Designing a minibinder for an ArsR family regulator

A surface that mixes nonpolar patches with acidic and hydrogen-bonding groups poses a chemical problem: a binder must cover the patches without stranding polar groups away from both water and a partner. The site considered here, on a DNA-binding ArsR family transcriptional regulator from Micrococcales, is such a surface. All structures and binding outcomes below come from computation, and none is measured.

Target sequence: MTMQPDLRDQELEAPLDEAAAIAPAAALFHALSEPTRLLILQHLFSGEHRVRELTEHLGLAQSTVSAHLACLRDCGLVRSRAEGRASMFSLVDPDRLTALFAVTEGLLAATGSAVTLCTHLTQQNQTEQDRTEQDRTEQNRAEQDQTEQERSA

Starting binder, 90 residues: NKLDISIEEFEEIMKKKLEELLKEFPEISEEDKEKYRKQFENVVKHQNKRLKLLGEEFIEKVYKINKKETEIFLSYVKSDLESIKKELNQ

Predicted complex (target, then binder):
Amino acid sequence: MTMQPDLRDQELEAPLDEAAAIAPAAALFHALSEPTRLLILQHLFSGEHRVRELTEHLGLAQSTVSAHLACLRDCGLVRSRAEGRASMFSLVDPDRLTALFAVTEGLLAATGSAVTLCTHLTQQNQTEQDRTEQDRTEQNRAEQDQTEQERSA
Amino acid sequence: NKLDISIEEFEEIMKKKLEELLKEFPEISEEDKEKYRKQFENVVKHQNKRLKLLGEEFIEKVYKINKKETEIFLSYVKSDLESIKKELNQ
């Protein structure tokens, strides 16, 4: 009997599964590497938006937002639907995207990075956050002082 | 730094701020205002899931992130309502 076991069946069982999985993940992370696209995704956690709403909220040109939305749609992160003449954009899977961003924020915190996923808003709002925390503290003290004044009178 | 406000108290305060903001625009229908209440519910759902996933180790950082996100959300709602009011007056 000259037939050998066909070793090629064993060699074919797994050769491309890991490579095939890596390519879509690489494309996903490429889509996520752009700060403007991260800002758009963060906006869409509140629900679907028209392109005009995104341009007004983010202060970006309509052509810029439309191009980023097309990229996000092609990567499967957002979907669109027509409503009259407008296109409405929403997250495909907001729960899984929340989980991805939360784990990413946890990883950044564990490595000692000061950066969050809201980097553009965080840098600007870090200054406003400090002012807001001061204002809140002053408001709480003013309310306490007012209460003490009324009781002392 | 001790905070006297729980996460639930914070959410109630921000919901109250949303409702006060919506009352400033009586010319806008309750149906149109409901869009922003649903948007707020989505923001809270996202924030609560973030809290559960990151857990106790990062609770102070999560609170700061959630607070900033909610304040930014309220600023966008105000901007939208002002734009709608301006369009209605034209």
């Amino acid at each position: 009997m000259t037939m050998q076991p066909d070793l090629r069946d064993q060699e074919l069982e797994a050769p491309l599964d890991e490579a095939a999985a890596i390519a879509p993940a690489a494309a996903l992370f490429h889509a996520l590497s752009e700060p403007t696209r991260l800002l758009i995704l963060q906006h869409l956690f509140s629900g679907e938006h028209r392109v005009r709403e995104l341009t007004e909220h983010l202060g970006l040109a309509q052509s810029t937002v439309s191009a980023h939305l097309a990229c996000l749609r092609d990567c499967g992160l957002v979907r669109s639907r027509a409503e009259g003449r407008a296109s409405m954009f929403s997250l495909v899977d907001p729960d899984r995207l929340t989980a991805l961003f939360a784990v990413t924020e946890g990883l950044l915190a564990a490595t000692g990075s000061a950066v969050t996923l809201c980097t553009h808003l965080t840098q600007q709002n870090q200054t406003e956050q400090d002012r807001t925390e001061q204002d809140r503290t002053e408001q709480n003290r003013a309310e306490q002082d007012q209460t003490e004044q009324e009781r002392s009178a | 730094n001790k905070l006297d406000i729980s996460i639930e108290e914070f959410e109630e305060i921000m919901k109250k701020k949303l409702e006060e903001l919506l009352k400033e625009f009586p010319e806008i229908s309750e149906e149109d205002k409901e869009k922003y209440r649903k948007q707020f519910e989505n923001v809270v759902k996202h924030q609560n899931k973030r809290l559960k996933l990151l857990g106790e180790e990062f609770i102070e950082k999560v609170y700061k992130i959630n607070k900033k996100e909610t304040e930014i959300f309220l600023s966008y709602v105000k901007s939208d309502l002002e734009s709608i009011k301006k369009e209605l007056n034209q």

At the outset, the binder's second helix lays Q39, N42 and V43 against target S46, and H46 against target F45 and T98. From its third helix, Y76 and D80 meet target H57. Each candidate is made from the parent sequence, meaning the best design so far, and compared with it. Swaps always refer to the binder, as do residues not identified as the target's.

1. The affinity of Q39L+K45E+L53E+L54K is estimated to be far lower than that of the parent sequence. In the parent, L53 rests on target A99 and A102, and L54 grazes the same region. The candidate cannot be placed reliably. Putting charges against small nonpolar residues is plausibly costly, although no swap is isolated.

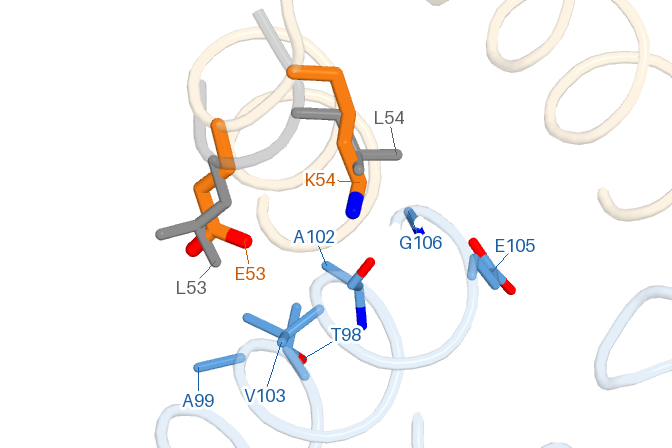
L53E+L54K laid onto the parent's pose, with old side chains gray, new ones orange, and target residues, including A99 and A102, blue. Dashes in these pictures mark polar contacts in a single prediction; the text counts only contacts that most of the models share.

2. According to the prediction, H46F+F73W binds better than the parent sequence, and both swaps are carried forward. F46 gives up histidine's hydrogen bond to target T98, but still lies against target F45 and T98 and now reaches target F101. W73 only brushes target S46, where F73 sat firmly, and K45 gains a salt bridge to target D95. Broader nonpolar burial at position 46 is a reasonable explanation, but the credit belongs to the pair.

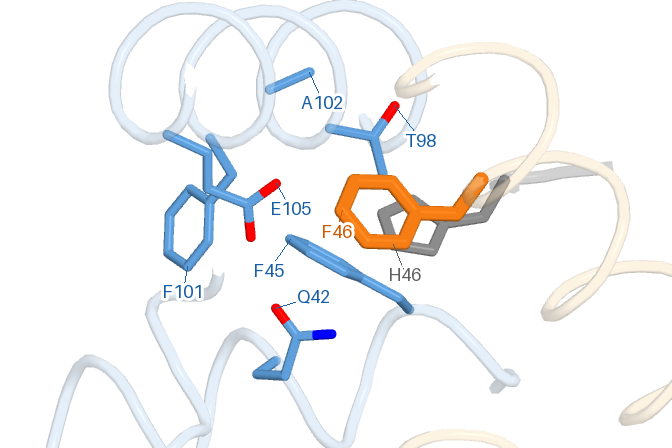
H46F beside target F45, T98 and F101.

3. The predicted affinity of K68E+E69Q probably sinks below that of the parent sequence. Position 68 has no stable partner before or after. E69 hydrogen-bonds to target Q42, whereas Q69 scarcely reaches it, and the binder shifts. An amide is a weaker acceptor than a carboxylate, which may contribute.

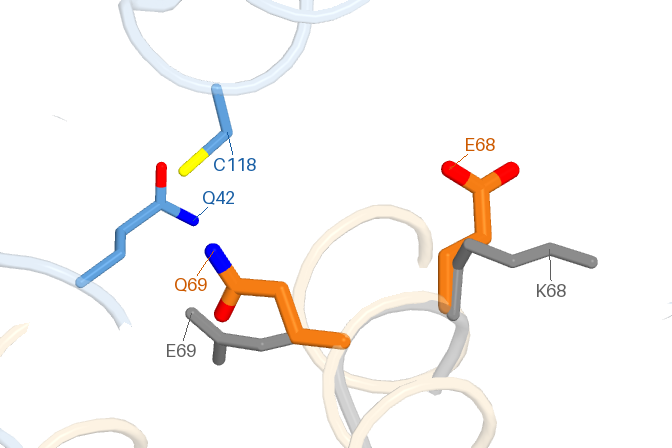
K68E+E69Q near target Q42 and C118, with the parent laid onto the new pose.

4. For Q39F, affinity is estimated to be far below the parent's. Q39 fits against target S46, and with phenylalanine no dependable binding arrangement emerges. A rigid ring is presumably too bulky or too nonpolar for this spot beside a serine.

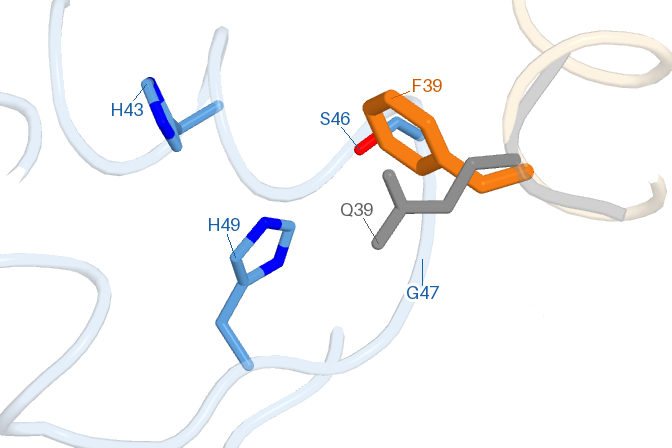
Q39F laid onto the parent's pose near target H43, S46, G47 and H49.

5. According to the prediction, K35R binds much as the parent sequence does, and it is not retained. Arginine preserves the salt bridge to target E53 and adds a hydrogen bond to the backbone of target E48 as the pose shifts. It also approaches target R50, whose like charge may cancel the gain.

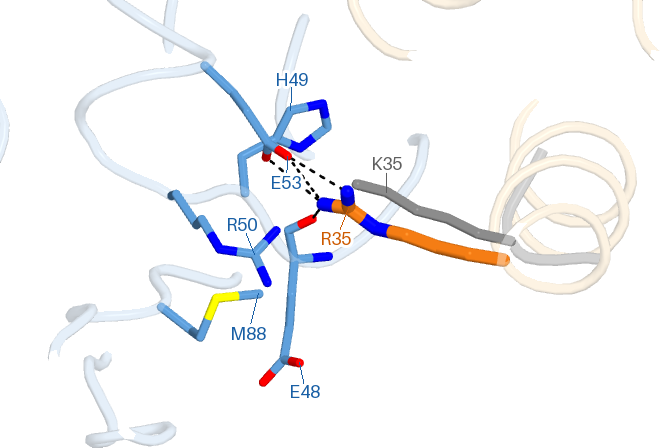
K35R among target E48, R50 and E53.

6. The computed affinity of N48R+L51P+I65K+K68S probably stays level with that of the parent, which remains in place. Positions 48, 51 and 68 make no lasting target contact in either form. K65 abandons isoleucine's packing against target V115 and T116, while F46 gains target A102 and K49 forms new hydrogen bonds. These changes may offset one another.

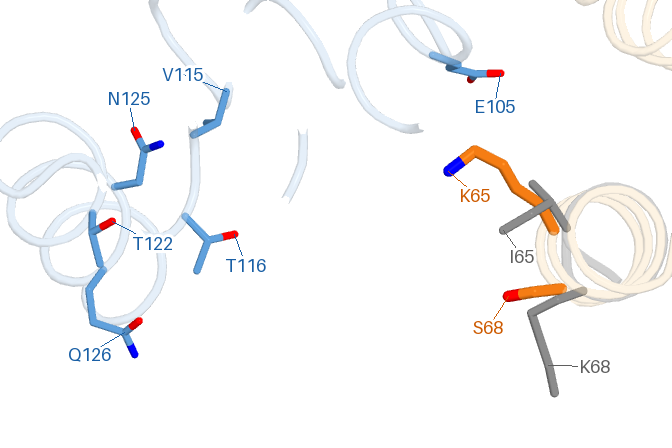
I65K+K68S with target E105, V115, T116 and N125.

7. The N66D candidate's affinity is estimated to be far lower than the parent's. N66 has no consistent target partner, and the candidate finds no convincing placement, so the contacts leave this large loss unexplained.

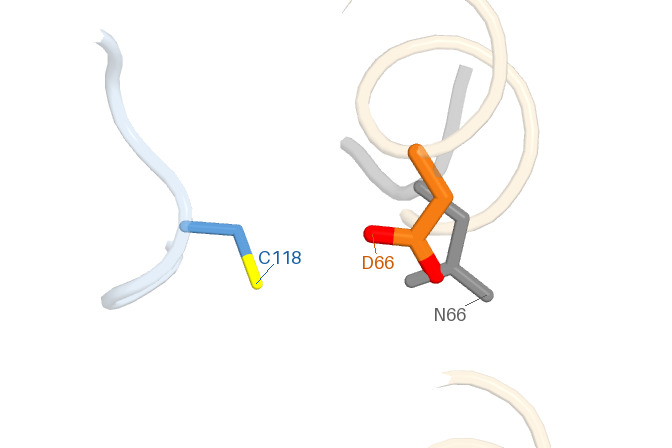
N66D with target C118.

8. According to the prediction, K45V+F46W+R50T+W73T binds far worse than the parent sequence. The swaps remove the salt bridges from K45 to target D95 and from R50 to target E105, while enlarging the ring beside target F45 and F101. No reliable complex results. Lost charge pairing and crowding are both possible causes.

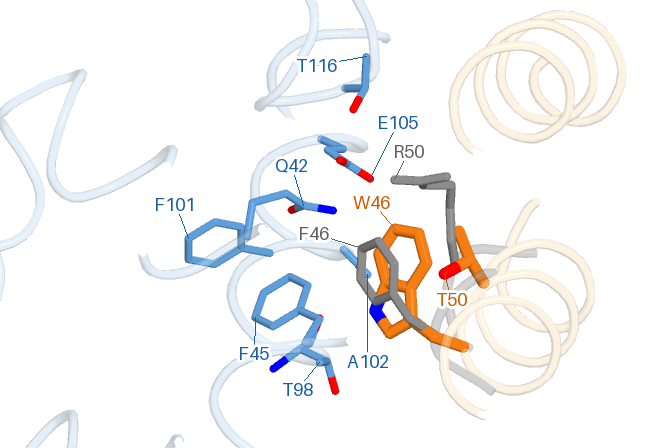
F46W+R50T laid onto the parent's pose near target F45, F101 and E105.

9. The modelled affinity of K35R+K49L+I65R+T70N probably rises above the parent's, and this candidate becomes the parent sequence. Where K49 lay against target T98 and A99, L49 covers target A99 and A102, whose methyl groups suit a leucine. R35 repeats the contacts of candidate 5, R65 keeps target T116 but loses target V115, and position 70 remains unengaged. Since K35R alone changes little, K49L is a plausible but unproven contributor.

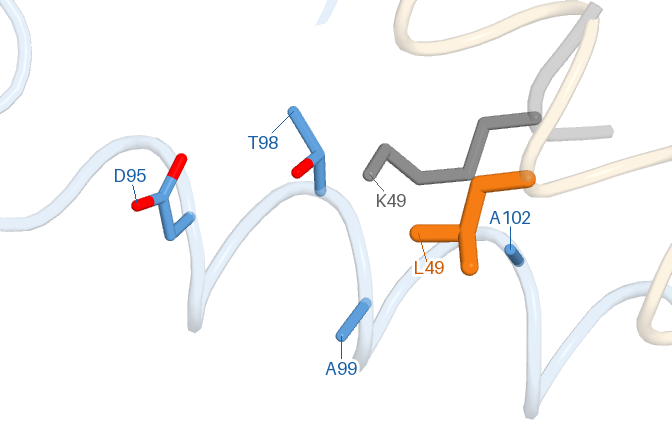
K49L beside target D95, T98, A99 and A102.

10. Affinity for R35K+N70F+D80E+E87K is estimated to be far lower than for the parent. There, D80 hydrogen-bonds to target H57 and E87 pairs with target R52, whereas the candidate has no trustworthy pose. Lysine at 35 is tolerated in earlier designs, so suspicion falls more on the charge reversal at 87, the longer acid near target E53 and E56, or the new ring at 70.

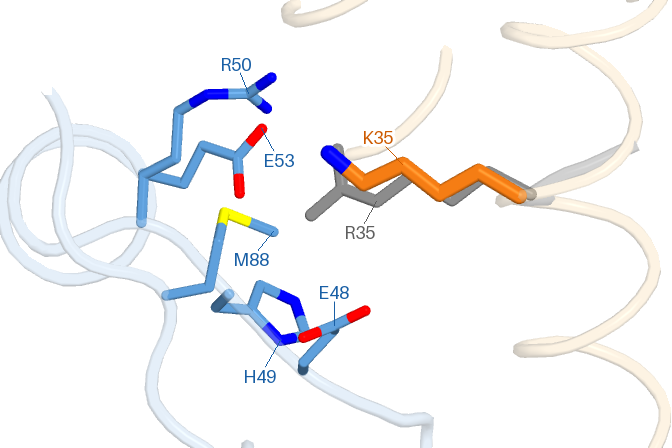
R35K laid onto the parent's pose near target E48, R50 and E53.

11. According to the prediction, I59S binds better than the parent sequence, and the swap is kept. Neither side chain at this loop position holds a target contact, yet the binder moves. V43 gains target S46 and H120, F46 trades target A102 for target C118, and L49 leaves target A99 and A102. The benefit appears indirect, perhaps because a smaller, polar loop residue lets the helices settle differently.

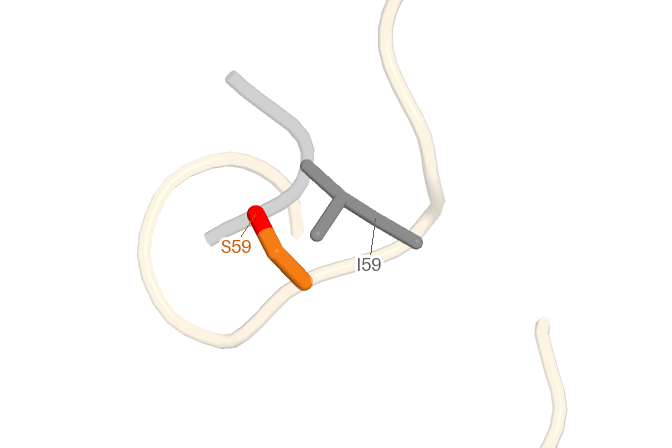
I59S with the parent laid onto the new pose and no target residue near enough to draw.

12. The predicted affinity of E69V+D80E probably sinks far below the parent's. E69 now hydrogen-bonds to target T119 and lies along target H120 and L121, while D80 bonds to target H57. The candidate cannot be positioned with confidence. Valine's side chain cannot hydrogen-bond, but D80E also occurs in candidate 10, so either swap could be responsible.

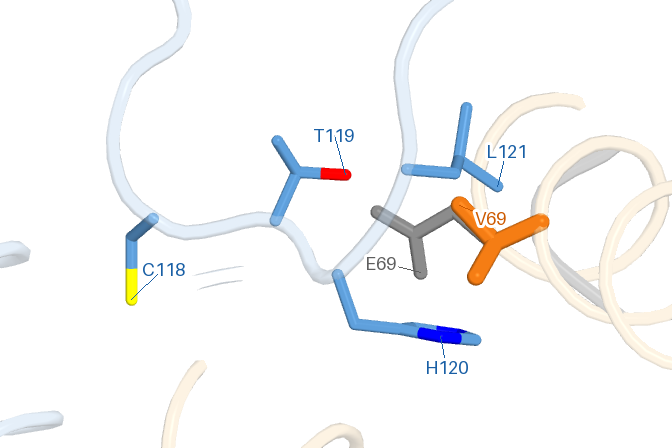
E69V laid onto the parent's pose near target T119, H120 and L121.

13. The affinity of V43I+F46Y+Q47Y+E69F is estimated to be lower than that of the parent sequence. In a shifted pose, all the swapped positions lose touch with target H120. Y46 keeps target F45 but hydrogen-bonds to target D95, and F69 has no steady partner. Release of the target loop from C118 to L121 likely outweighs the new bond.

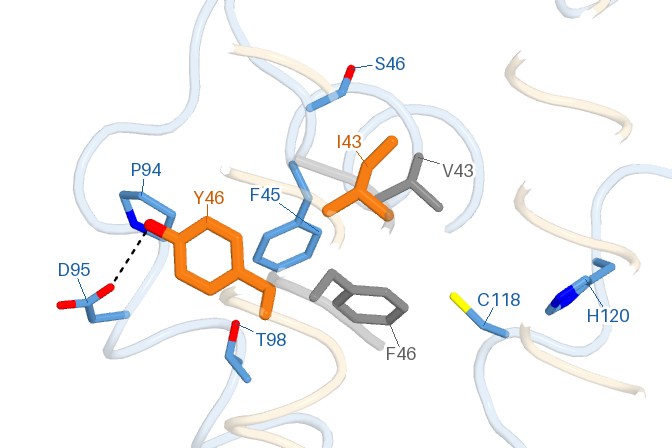
F46Y+V43I with target F45, S46, D95 and H120.

14. According to the prediction, I13M binds about as well as the parent sequence, which is retained. Both side chains are nonpolar, and neither engages the target persistently from the first helix, which fits the lack of change.

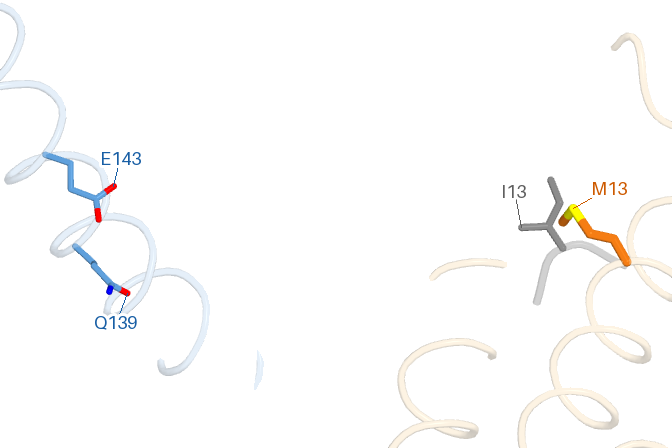
I13M with target Q139 and E143.

15. The computed affinity of I5V+Y63N+K68L+E69R probably falls far below the parent's. R69 rests on target Q42, forfeiting glutamate's contacts with target T119, H120 and L121. The binder shifts, and V43 and F46 also lose contacts with that loop. The charge reversal is a likely contributor, though the other swaps, which have little or no target contact, could act through the fold.

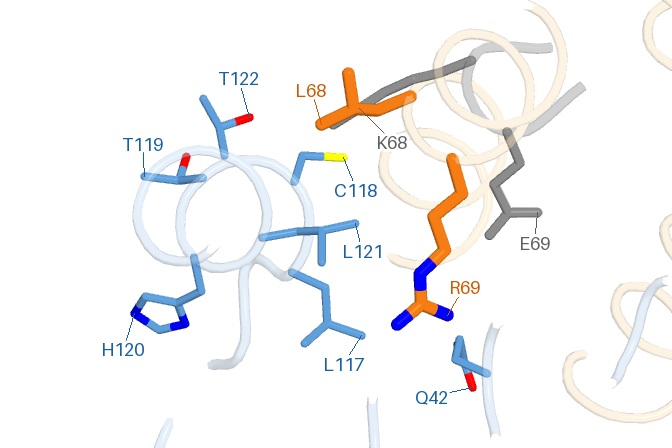
E69R+K68L with target Q42, T119, H120 and L121.

16. The Y36N candidate's affinity is estimated to be lower than the parent's. Y36, in the second helix, only skims target E53, and N36 has no lasting contact. As the pose changes, V43 loses target S46 and H120, and F46 moves from target C118 toward target A102. The tyrosine may therefore support the binding geometry indirectly.

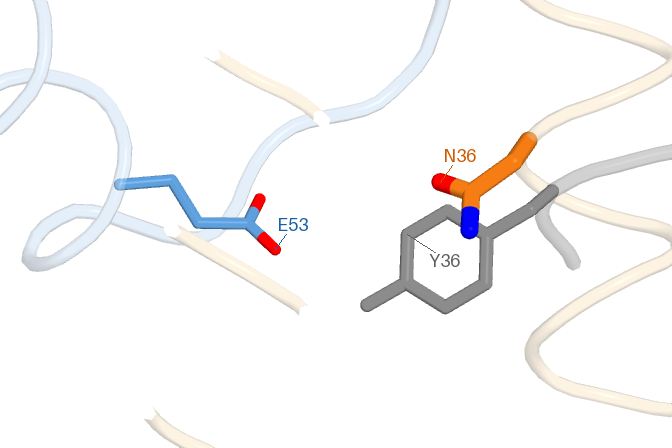
Y36N beside target E53.

The best design overall is candidate 11, which carries K35R+H46F+K49L+I59S+I65R+T70N+F73W. It has a confidently modelled interface and is predicted to bind far better than the starting binder.

Final sequence: NKLDISIEEFEEIMKKKLEELLKEFPEISEEDKERYRKQFENVVKFQNLRLKLLGEEFSEKVYKRNKKENEIWLSYVKSDLESIKKELNQ

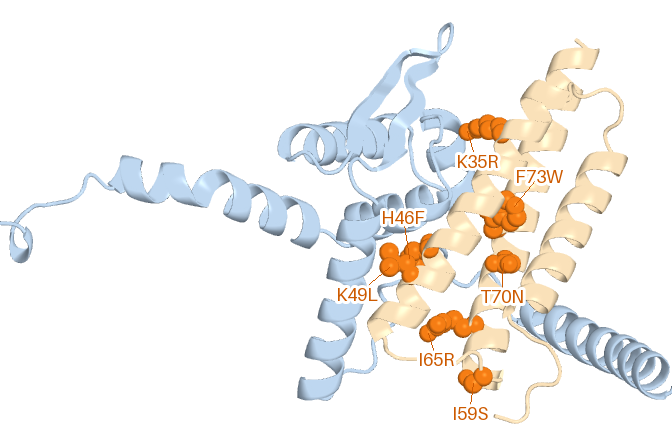
The final complex, with the target pale blue, the binder pale orange, and side chains that differ from the start as orange spheres.

The predictions favor a nonpolar center bordered by polar partners. Phenylalanine at 46 spans target F45, T98 and the loop around target H120, while leucines at 49, 53 and 54 cover the target helix from D95 to A102. Q39, N42 and V43 surround target S46. Glutamate at 69 holds the target loop alongside I72 and W73, and every candidate replacing it is predicted to be weaker, though each carries other swaps. At the edges, positive side chains at 35 and 45 meet target E53 and D95 respectively, and Y76 and D80 meet target H57. With little or no direct contact, serine at 59, tyrosine at 36 and asparagine at 66 are each preferred to the alternative examined.

The predictions disfavor phenylalanine at 39, asparagine at 36 and aspartate at 66. Less certainly, because the evidence comes from combined swaps, they argue against charges at 53 and 54, larger aromatic side chains at 46, and glutamate at 80.